A phenylalanine on a loop near the start of the chain is the most distinctive residue of this site, an aromatic ring beside a surface otherwise built mostly from helices. It belongs to the target, the flagellar protein FliJ from a Syntrophobacteraceae bacterium.

Target sequence: MAFHFRFQSLLRYREHLRSEAQTELANAIRRHERAVQLLDAARGERRRLQDSMDQRRRAGISVDEYVTLADYLVLMERQLGMMEREVEQFGQEVLAAKEQVLQRQTDVKVLECLEVSDRVTYRKVQGRRERAQIDENAIVRDARIRREAQPQD

Starting minibinder, 67 residues: PSSLSDEERELMIEILREELELIARLESLIARVRRRGLPGSPIYRFLRHALRSTMVMFVEVAREARQ

Predicted starting complex, target first:
């Protein structure tokens, strides 16, 4: 007679949900990493522009050229601000996805623990049936079984 | 089977039945732990969290099954 876990269909469903959560976490991490890379590249571009403006100022840049470059730098600062907020938003999404993975793993773990418990119970019942022994003192046996299934405290 | 939705619907119904049975089993375990330990224990909090999660999942699956 083979062991059958009562919640097998639910366990498979929860394992599927865990797999979906893990995929979503990987996707959130990739989005965050991409946003960080784009921000780093934009910060590098700003640094090069600032260096170029300093060099041109020493070389005698016209007022019109200087104003044009300064206007572009202001636009770059606005862009950098938006990119920094996007990186923060994606970072928050990574944290939320991690919490979801933990929740799904806990849901699976509950069922895995119940399966282990039910399998142990199944083995004890089968062992009792195979041993030709009548135990008139079932209360004493139940007390031993409960003691063995509990933490030692 | 003429449609994957029929098989999916049957699976969802089976999952919903198992969730209800799991809820009952978790409530029994919670009652046993409460009688034997402090309500603030880590195992008590774990079981209550598991019960709440199962109830939320039941509502979600039931909502999907109605579509």
């Amino acid at each position: 007679m083979a062991f059958h876990f009562r919640f097998q269909s639910l366990l498979r469903y929860r394992e599927h949900l865990r797999s979906e959560a893990q995929t979503e976490l990987a996707n959130a991490i990739r989005r965050h990493e991409r946003a960080v890379q784009l921000l780093d590249a934009a910060r590098g571009e700003r640094r090069r522009l600032q260096d170029s403006m300093d060099q041109r100022r020493r070389a005698g840049i016209s007022v019109d050229e200087y104003v044009t470059l300064a206007d572009y730098l202001v636009l770059m600062e606005r862009q950098l601000g938006m990119m920094e907020r996007e990186v923060e938003q994606f970072g928050q999404e990574v944290l939320a996805a991690k919490e979801q993975v933990l929740q799904r793993q806990t849901d699976v773990k509950v069922l895995e623990c119940l399966e282990v418990s039910d399998r142990v119970t199944y083995r004890k019942v089968q062992g009792r049936r195979e041993r030709a022994q009548i135990d008139e003192n079932a209360i004493v046996r139940d007390a031993r079984i409960r003691r063995e299934a509990q933490p030692q405290d | 089977p003429s449609s994957l939705s029929d098989e999916e619907r049957e699976l969802m119904i089976e999952i919903l039945r198992e969730e209800l049975e799991l809820i009952a089993r978790l409530e029994s375990l919670i009652a046993r732990v409460r009688r034997r330990g402090l309500p603030g224990s880590p195992i008590y909090r774990f079981l209550r969290h598991a019960l709440r999660s199962t109830m939320v999942m039941f509502v979600e699956v039931a909502r999907e099954a109605r579509q």

The binder met the target with two helices. The first lay along the target's R6, F7, S9, L10 and Y13, while the second reached Y13, R14 and the stretch from Q103 to V110. All structures and binding changes here were computed, not measured. Each candidate carried one or two binder mutations and was compared with the running best, initially the starting design.

## Candidate 1: S53Q and E64A

The call for S53Q with E64A was that predicted binding went sharply down. On the binder's second helix, S53 had hydrogen-bonded to the target's Q103 and D107, while E64 had no steady contact. The candidate could not be placed reliably on the target. Glutamine may have disrupted the serine's close hydrogen bonds, but neither mutation was tested alone.

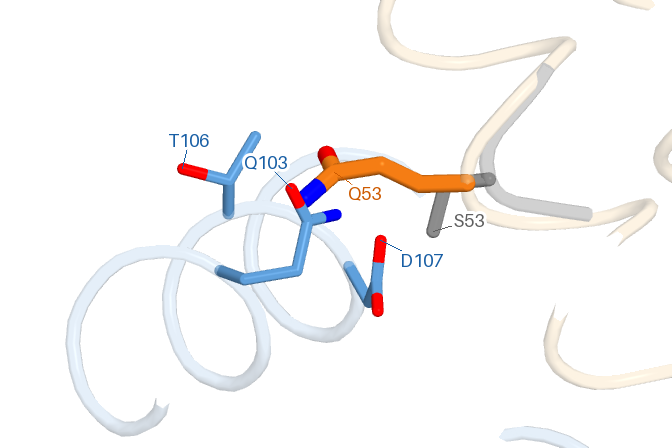
S53Q overlaid on the earlier pose near the target's Q103, T106 and D107, with the old side chain gray, the new one orange and target residues blue. Only one of the repeated predictions is pictured each time, with dashes for its possible hydrogen bonds; the text goes by what most predictions agree on, which may be fewer bonds.

## Candidate 2: L26S

On this prediction, L26S made binding much weaker. The leucine, on the first helix, had only grazed the target's V110, yet serine left the binding position uncertain. So small a contact hardly explained the loss. The leucine may have supported the binder's own hydrophobic packing, which a small polar residue would do poorly.

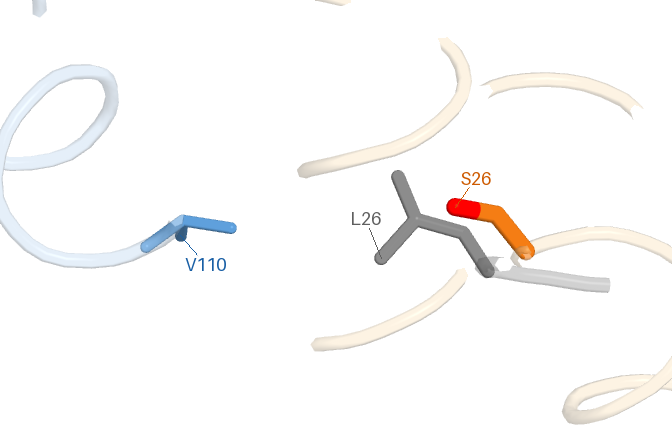
L26S beside the target's V110.

## Candidate 3: E14D and L22I

The computed guess was that E14D with L22I greatly weakened binding. The binder's E14 had hydrogen-bonded to the target's S9, and L22 had nestled against the target's F7, L10 and L111. No dependable pose emerged. Both mutations look conservative, but aspartate has less reach and isoleucine branches closer to the backbone, so either could have spoiled the fit.

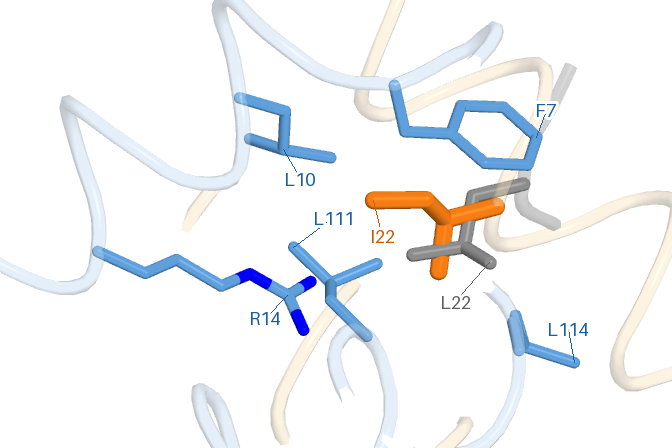
L22I overlaid on the earlier pose among the target's F7, L10, R14, L111 and L114.

## Candidate 4: L11F

L11F improved predicted binding. The leucine on the first helix had made no lasting contact, whereas phenylalanine lay against the target's Y13. The binder's I15 also gained contact with the target's S9 and L10, while its M57 let go of Y13 and L17. The larger ring probably helped by reaching the tyrosine's aromatic surface. This candidate became the running best.

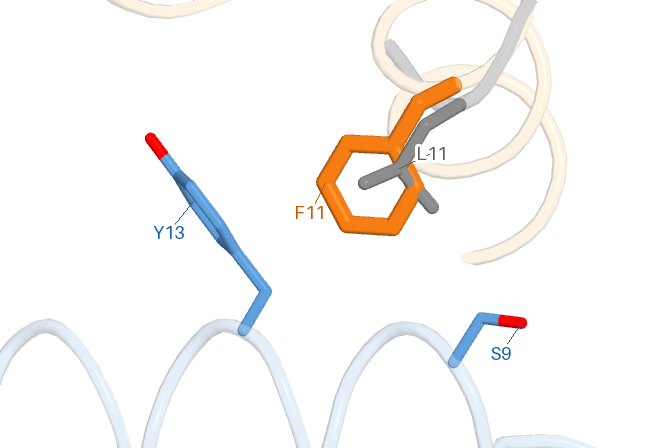
L11F with the target's S9 and Y13.

## Candidate 5: M57V

For M57V, the call was a steep fall in predicted binding. Methionine on the second helix had rested against the target's R14 and D107, but valine merely brushed Y13 and R104. The short, branched side chain apparently could not span the gap to those former partners.

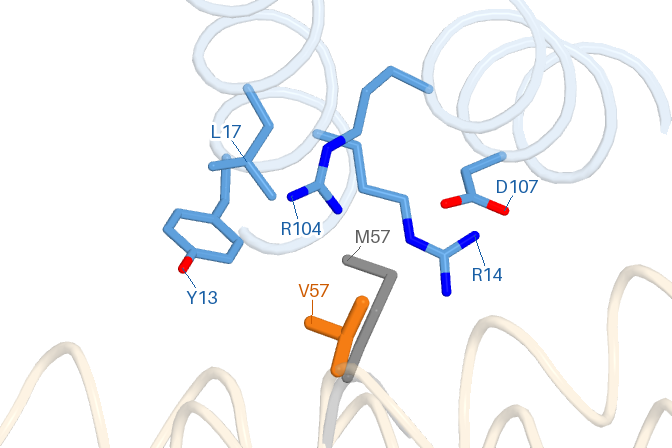
M57V among the target's Y13, R14, L17, R104 and D107.

## Candidate 6: L22V and A50W

As modelled, L22V with A50W made binding far weaker, leaving no trustworthy pose. The binder's L22 had filled the space by the target's F7, L10 and L111, and A50 had sat against the target's V110. Valine could have left a cavity and tryptophan could have caused crowding, but their effects were not separated.

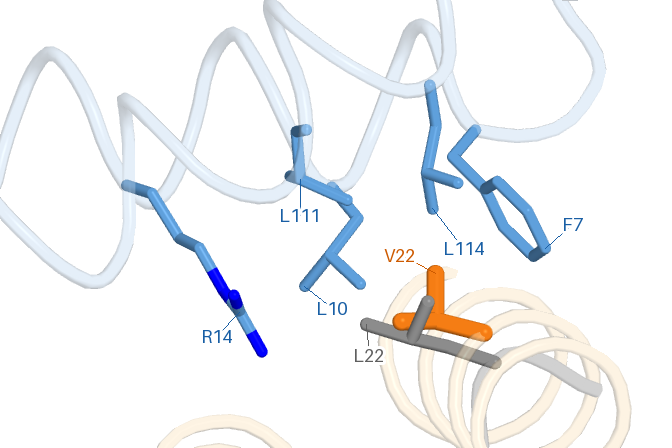
L22V overlaid on the earlier pose near the target's F7, L10, R14, L111 and L114.

## Candidate 7: E18H and E21N

The model's guess was that E18H with E21N weakened binding severely. The binder's E18 had lain against the target's F7, S9 and L10, hydrogen-bonding to the backbone of the latter two. E21 had touched F7 and formed a salt bridge with the target's R6. With both negative charges gone, the model found no convincing placement, and either loss could have contributed.

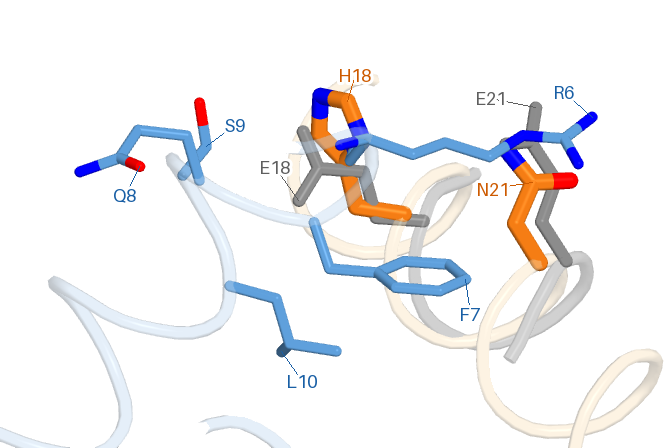
E18H and E21N overlaid on the earlier pose along the target's R6, F7, Q8, S9 and L10.

## Candidate 8: I15V

I15V had essentially no effect on predicted binding. Isoleucine on the first helix had touched the target's S9, L10 and Y13, and valine kept S9 and Y13. The binder's F11 picked up S9 and its M12 picked up Y13, perhaps offsetting the missing methyl group. The running best kept isoleucine.

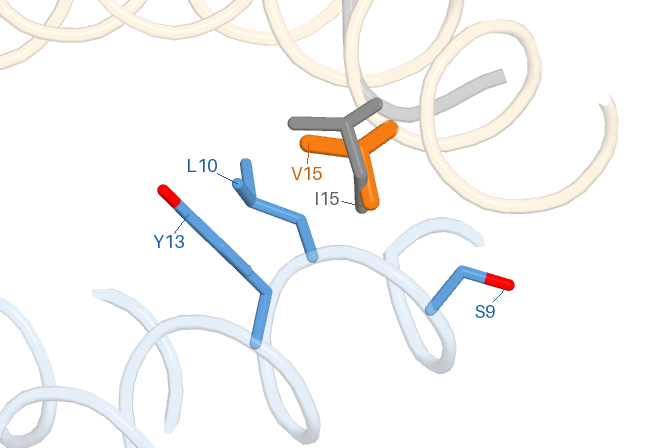
I15V against the target's S9, L10 and Y13.

## Candidate 9: E14K and E18Q

The call on E14K with E18Q put predicted binding far down, with the pose unresolved. In the running best, the binder's E14 only skimmed the target's S9, while E18 held the backbone of S9 and L10. Glutamine keeps glutamate's length but lacks the charge that suits backbone NH groups. That was a plausible cause, though the charge reversal at position 14 could also have mattered.

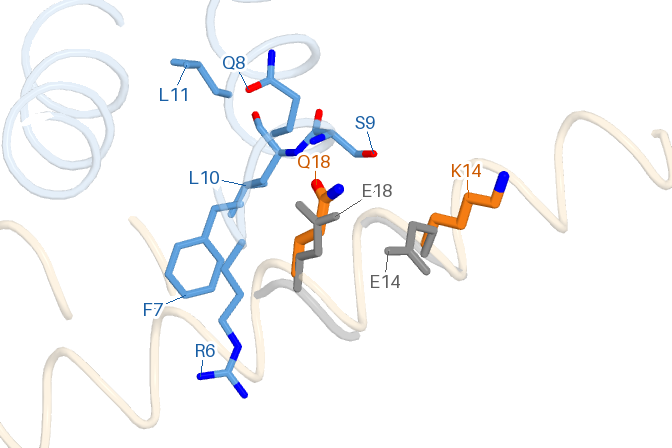
E18Q and E14K overlaid on the earlier pose along the target's R6 through L11.

## Candidate 10: V61I and E64L

By this prediction, V61I with E64L left binding much the same. On the second helix, isoleucine met the target's Y13 just as valine had, while leucine gave up E64's faint contact with that ring. The binder's L22 also lost touch with the target's L10. The added hydrophobic bulk found no new partner and was not kept.

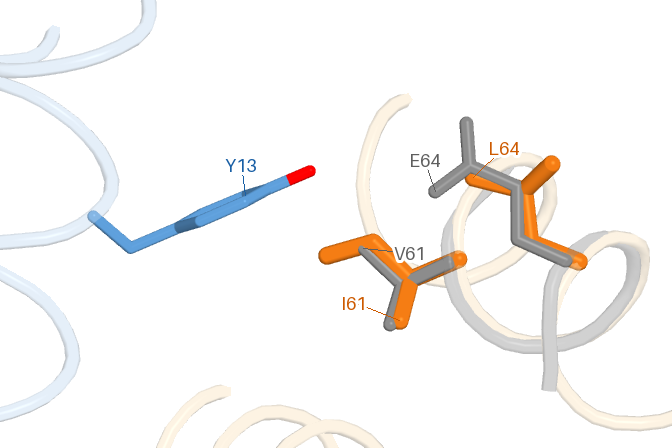
V61I and E64L near the target's Y13.

## Candidate 11: I15Y

The computed guess for I15Y was a large loss of binding. Isoleucine had fitted between the target's S9, L10 and Y13, but with tyrosine the binder had no reliable placement. Since valine was tolerated, the likeliest reading was that this space accepted compact side chains and could not hold a large ring.

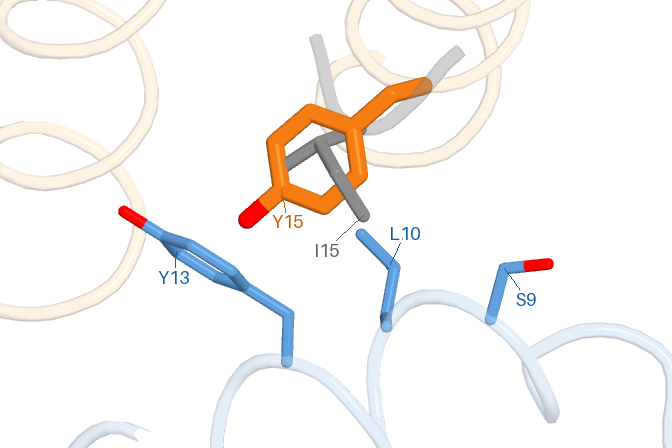
I15Y beside the target's S9, L10 and Y13.

## Candidate 12: L26K

L26K weakened predicted binding drastically, and no clear pose was found. As with serine, losing the leucine's light touch on the target's V110 seemed too little to explain it. Both a small polar residue and a long charged one had now fared badly, suggesting that the position needed hydrophobic character, perhaps to hold the binder's helices together.

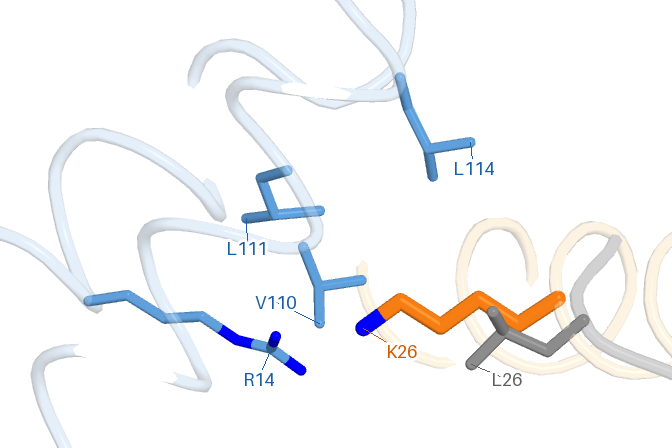
L26K overlaid on the earlier pose near the target's R14, V110, L111 and L114.

## Candidate 13: E19S and S53R

For E19S with S53R, the call was that predicted binding went up. The binder's S53 had hydrogen-bonded to the target's Q103 and D107, whereas arginine lay along Q103 and formed a salt bridge with D107, despite the like charge of the target's R104 nearby. The binder's H49 lost its hydrogen bond to Q103, and S19 only grazed the target's L10, where E19 had rested.

The salt bridge was an appealing explanation, since the glutamine tried earlier could not offer one, but E19S may have contributed too. Both mutations joined L11F in the running best.

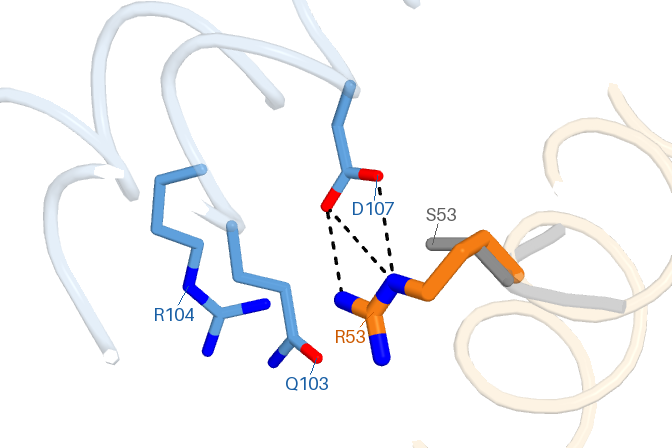
S53R with the target's Q103, R104 and D107.

## Candidate 14: S3P and E21A

On this prediction, S3P with E21A made binding no different. Position 3, in a binder loop, had no steady contact as either residue. Alanine at 21 still touched the target's F7 but lost the salt bridge to R6, which suggested that this charge pair contributed little. Neither mutation was carried forward.

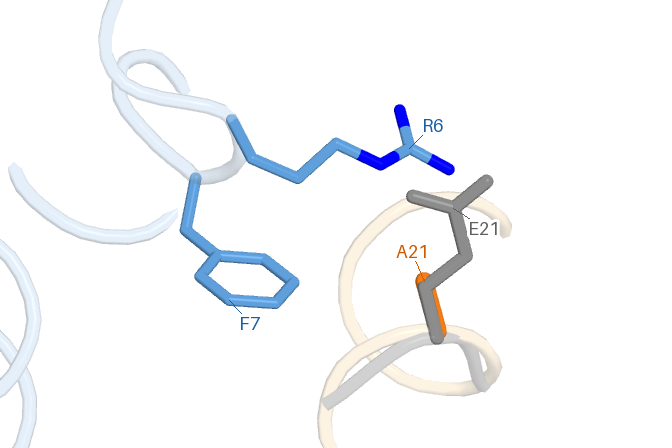
E21A beside the target's R6 and F7.

## Candidate 15: I15V and L29M

The model's guess was that I15V with L29M left binding about level. Valine retained the target's S9, L10 and Y13, and methionine settled against the target's L114, which leucine had scarcely reached. The binder's F11 gained the target's R12, and M12 gained Y13. Its E18 added a hydrogen bond to the target's Q8 backbone but lost packing with L10. The extra contacts brought no evident benefit, and the running best stood.

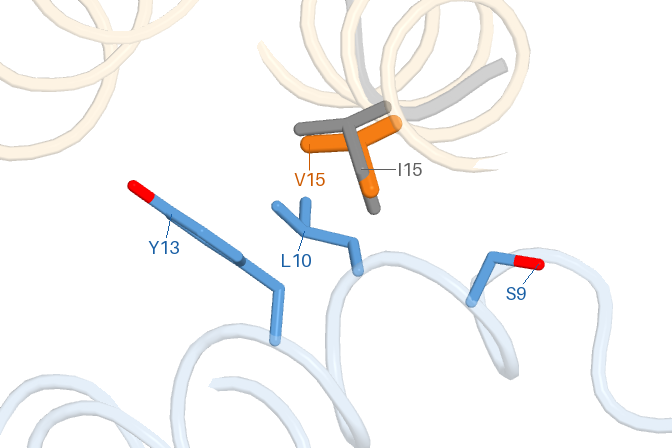
I15V among the target's S9, L10 and Y13.

## Candidate 16: M57E

M57E had no appreciable effect on predicted binding. Methionine had touched the target's R14 and D107, while glutamate lay against Y13 and R14 and formed a salt bridge with R14. Meanwhile the binder's I15 lost the target's S9 and L10, and E18 lost packing with L10, possibly cancelling any gain. Unlike valine, glutamate seemed long enough to stand in for methionine, but it was not adopted.

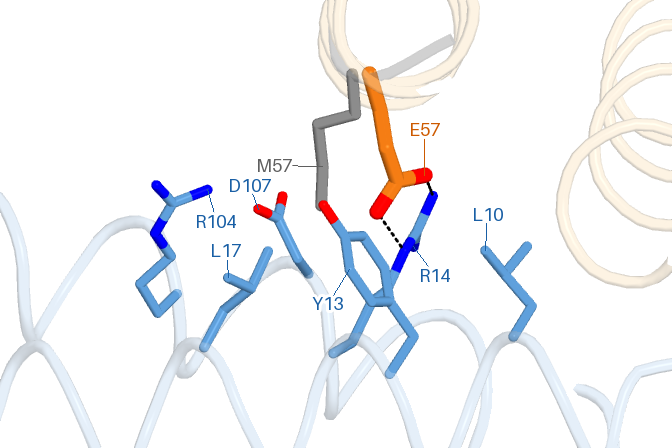
M57E among the target's L10, Y13, R14, L17, R104 and D107.

## Candidate 17: E10A and M57E

The call for E10A with M57E was that predicted binding stayed flat. Binder position 10 made no lasting contact before or after. Glutamate at 57 again paired with the target's R14, and the binder's I15 again slipped off S9 and L10. Removing a charge outside the interface apparently added nothing, so the running best remained.

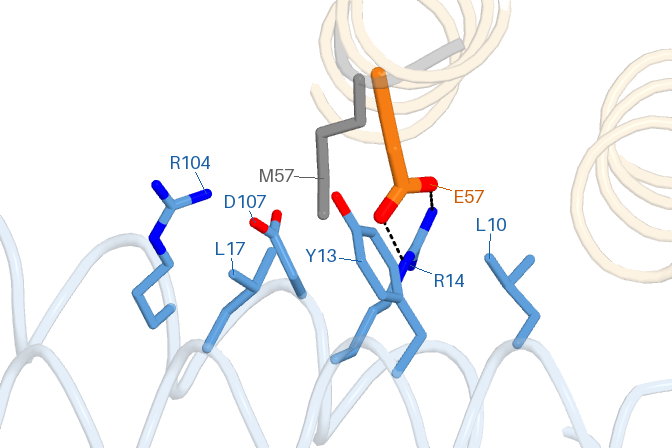
M57E near the target's Y13, R14, L17 and D107.

## Candidate 18: I15V

As modelled, I15V alone made binding no different in the updated running best. Valine preserved the contacts with the target's S9, L10 and Y13. The binder's M12 reached Y13 and E18 bonded to the Q8 backbone, while packing was lost between E18 and L10 and between the binder's E21 and the target's F7. These shifts seemed to balance, and isoleucine stayed.

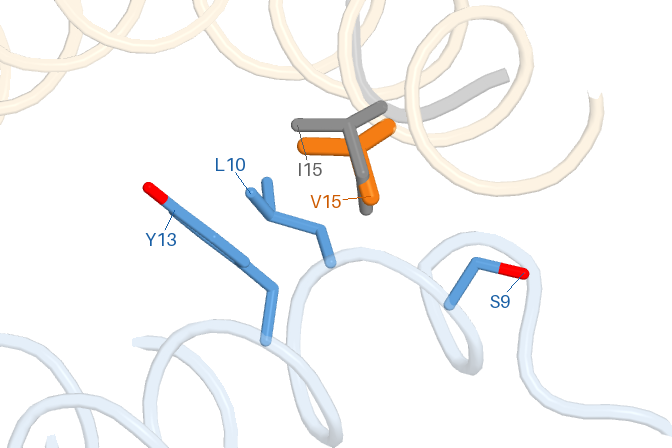
I15V next to the target's S9, L10 and Y13.

## Candidate 19: E21A

The computed guess was that E21A left binding essentially unchanged. Alanine kept the contact with the target's F7 and gave up the salt bridge with R6. Tested alone, it supported the idea that this bridge was dispensable, which pointed toward E18H in the earlier loss with E21N, although asparagine itself was never isolated. The running best kept glutamate.

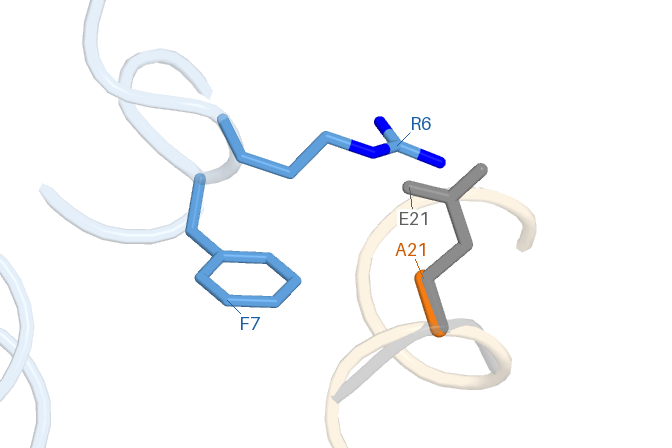
E21A with the target's R6 and F7.

## The resulting design

The best design overall was candidate 13, carrying L11F, E19S and S53R. It was predicted to bind far better than the start, and its interface was modelled with confidence.

Final sequence: PSSLSDEEREFMIEILRESLELIARLESLIARVRRRGLPGSPIYRFLRHALRRTMVMFVEVAREARQ

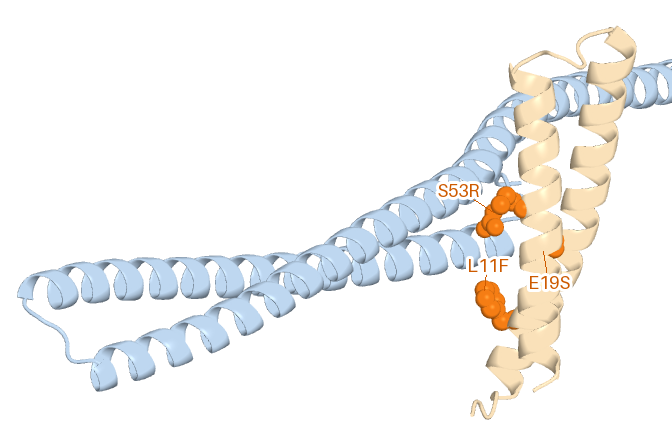
The whole final complex, with the target pale blue, the binder pale orange and the side chains that differ from the start as orange spheres.

On the binder's first helix, the predictions favored phenylalanine at 11 against the target's Y13, and compact isoleucine or valine at 15. They favored keeping E18 on the backbone of the target's S9 and L10, and L22 against F7, L10 and L111, although both were changed only alongside other mutations. Position 26 appeared to need a hydrophobic residue despite its slight contact. The binder's E14 bonded to the target's S9 and R25 paired with D118, while the salt bridge from E21 was optional.

On the second helix, the predictions favored arginine at 53 facing the target's D107, in company with serine at 19 on the first. Position 57 suited a long side chain, methionine or glutamate, reaching the target's R14, and 61 accepted valine or isoleucine against Y13. The binder's F46 and A50 covered the target's V110, and T54 hydrogen-bonded to R14.

The predictions argued against a large ring at 15, polar or charged residues at 26 and a short branched residue at 57. They also urged caution with even conservative changes at 18 and 22, and with bulk at 50.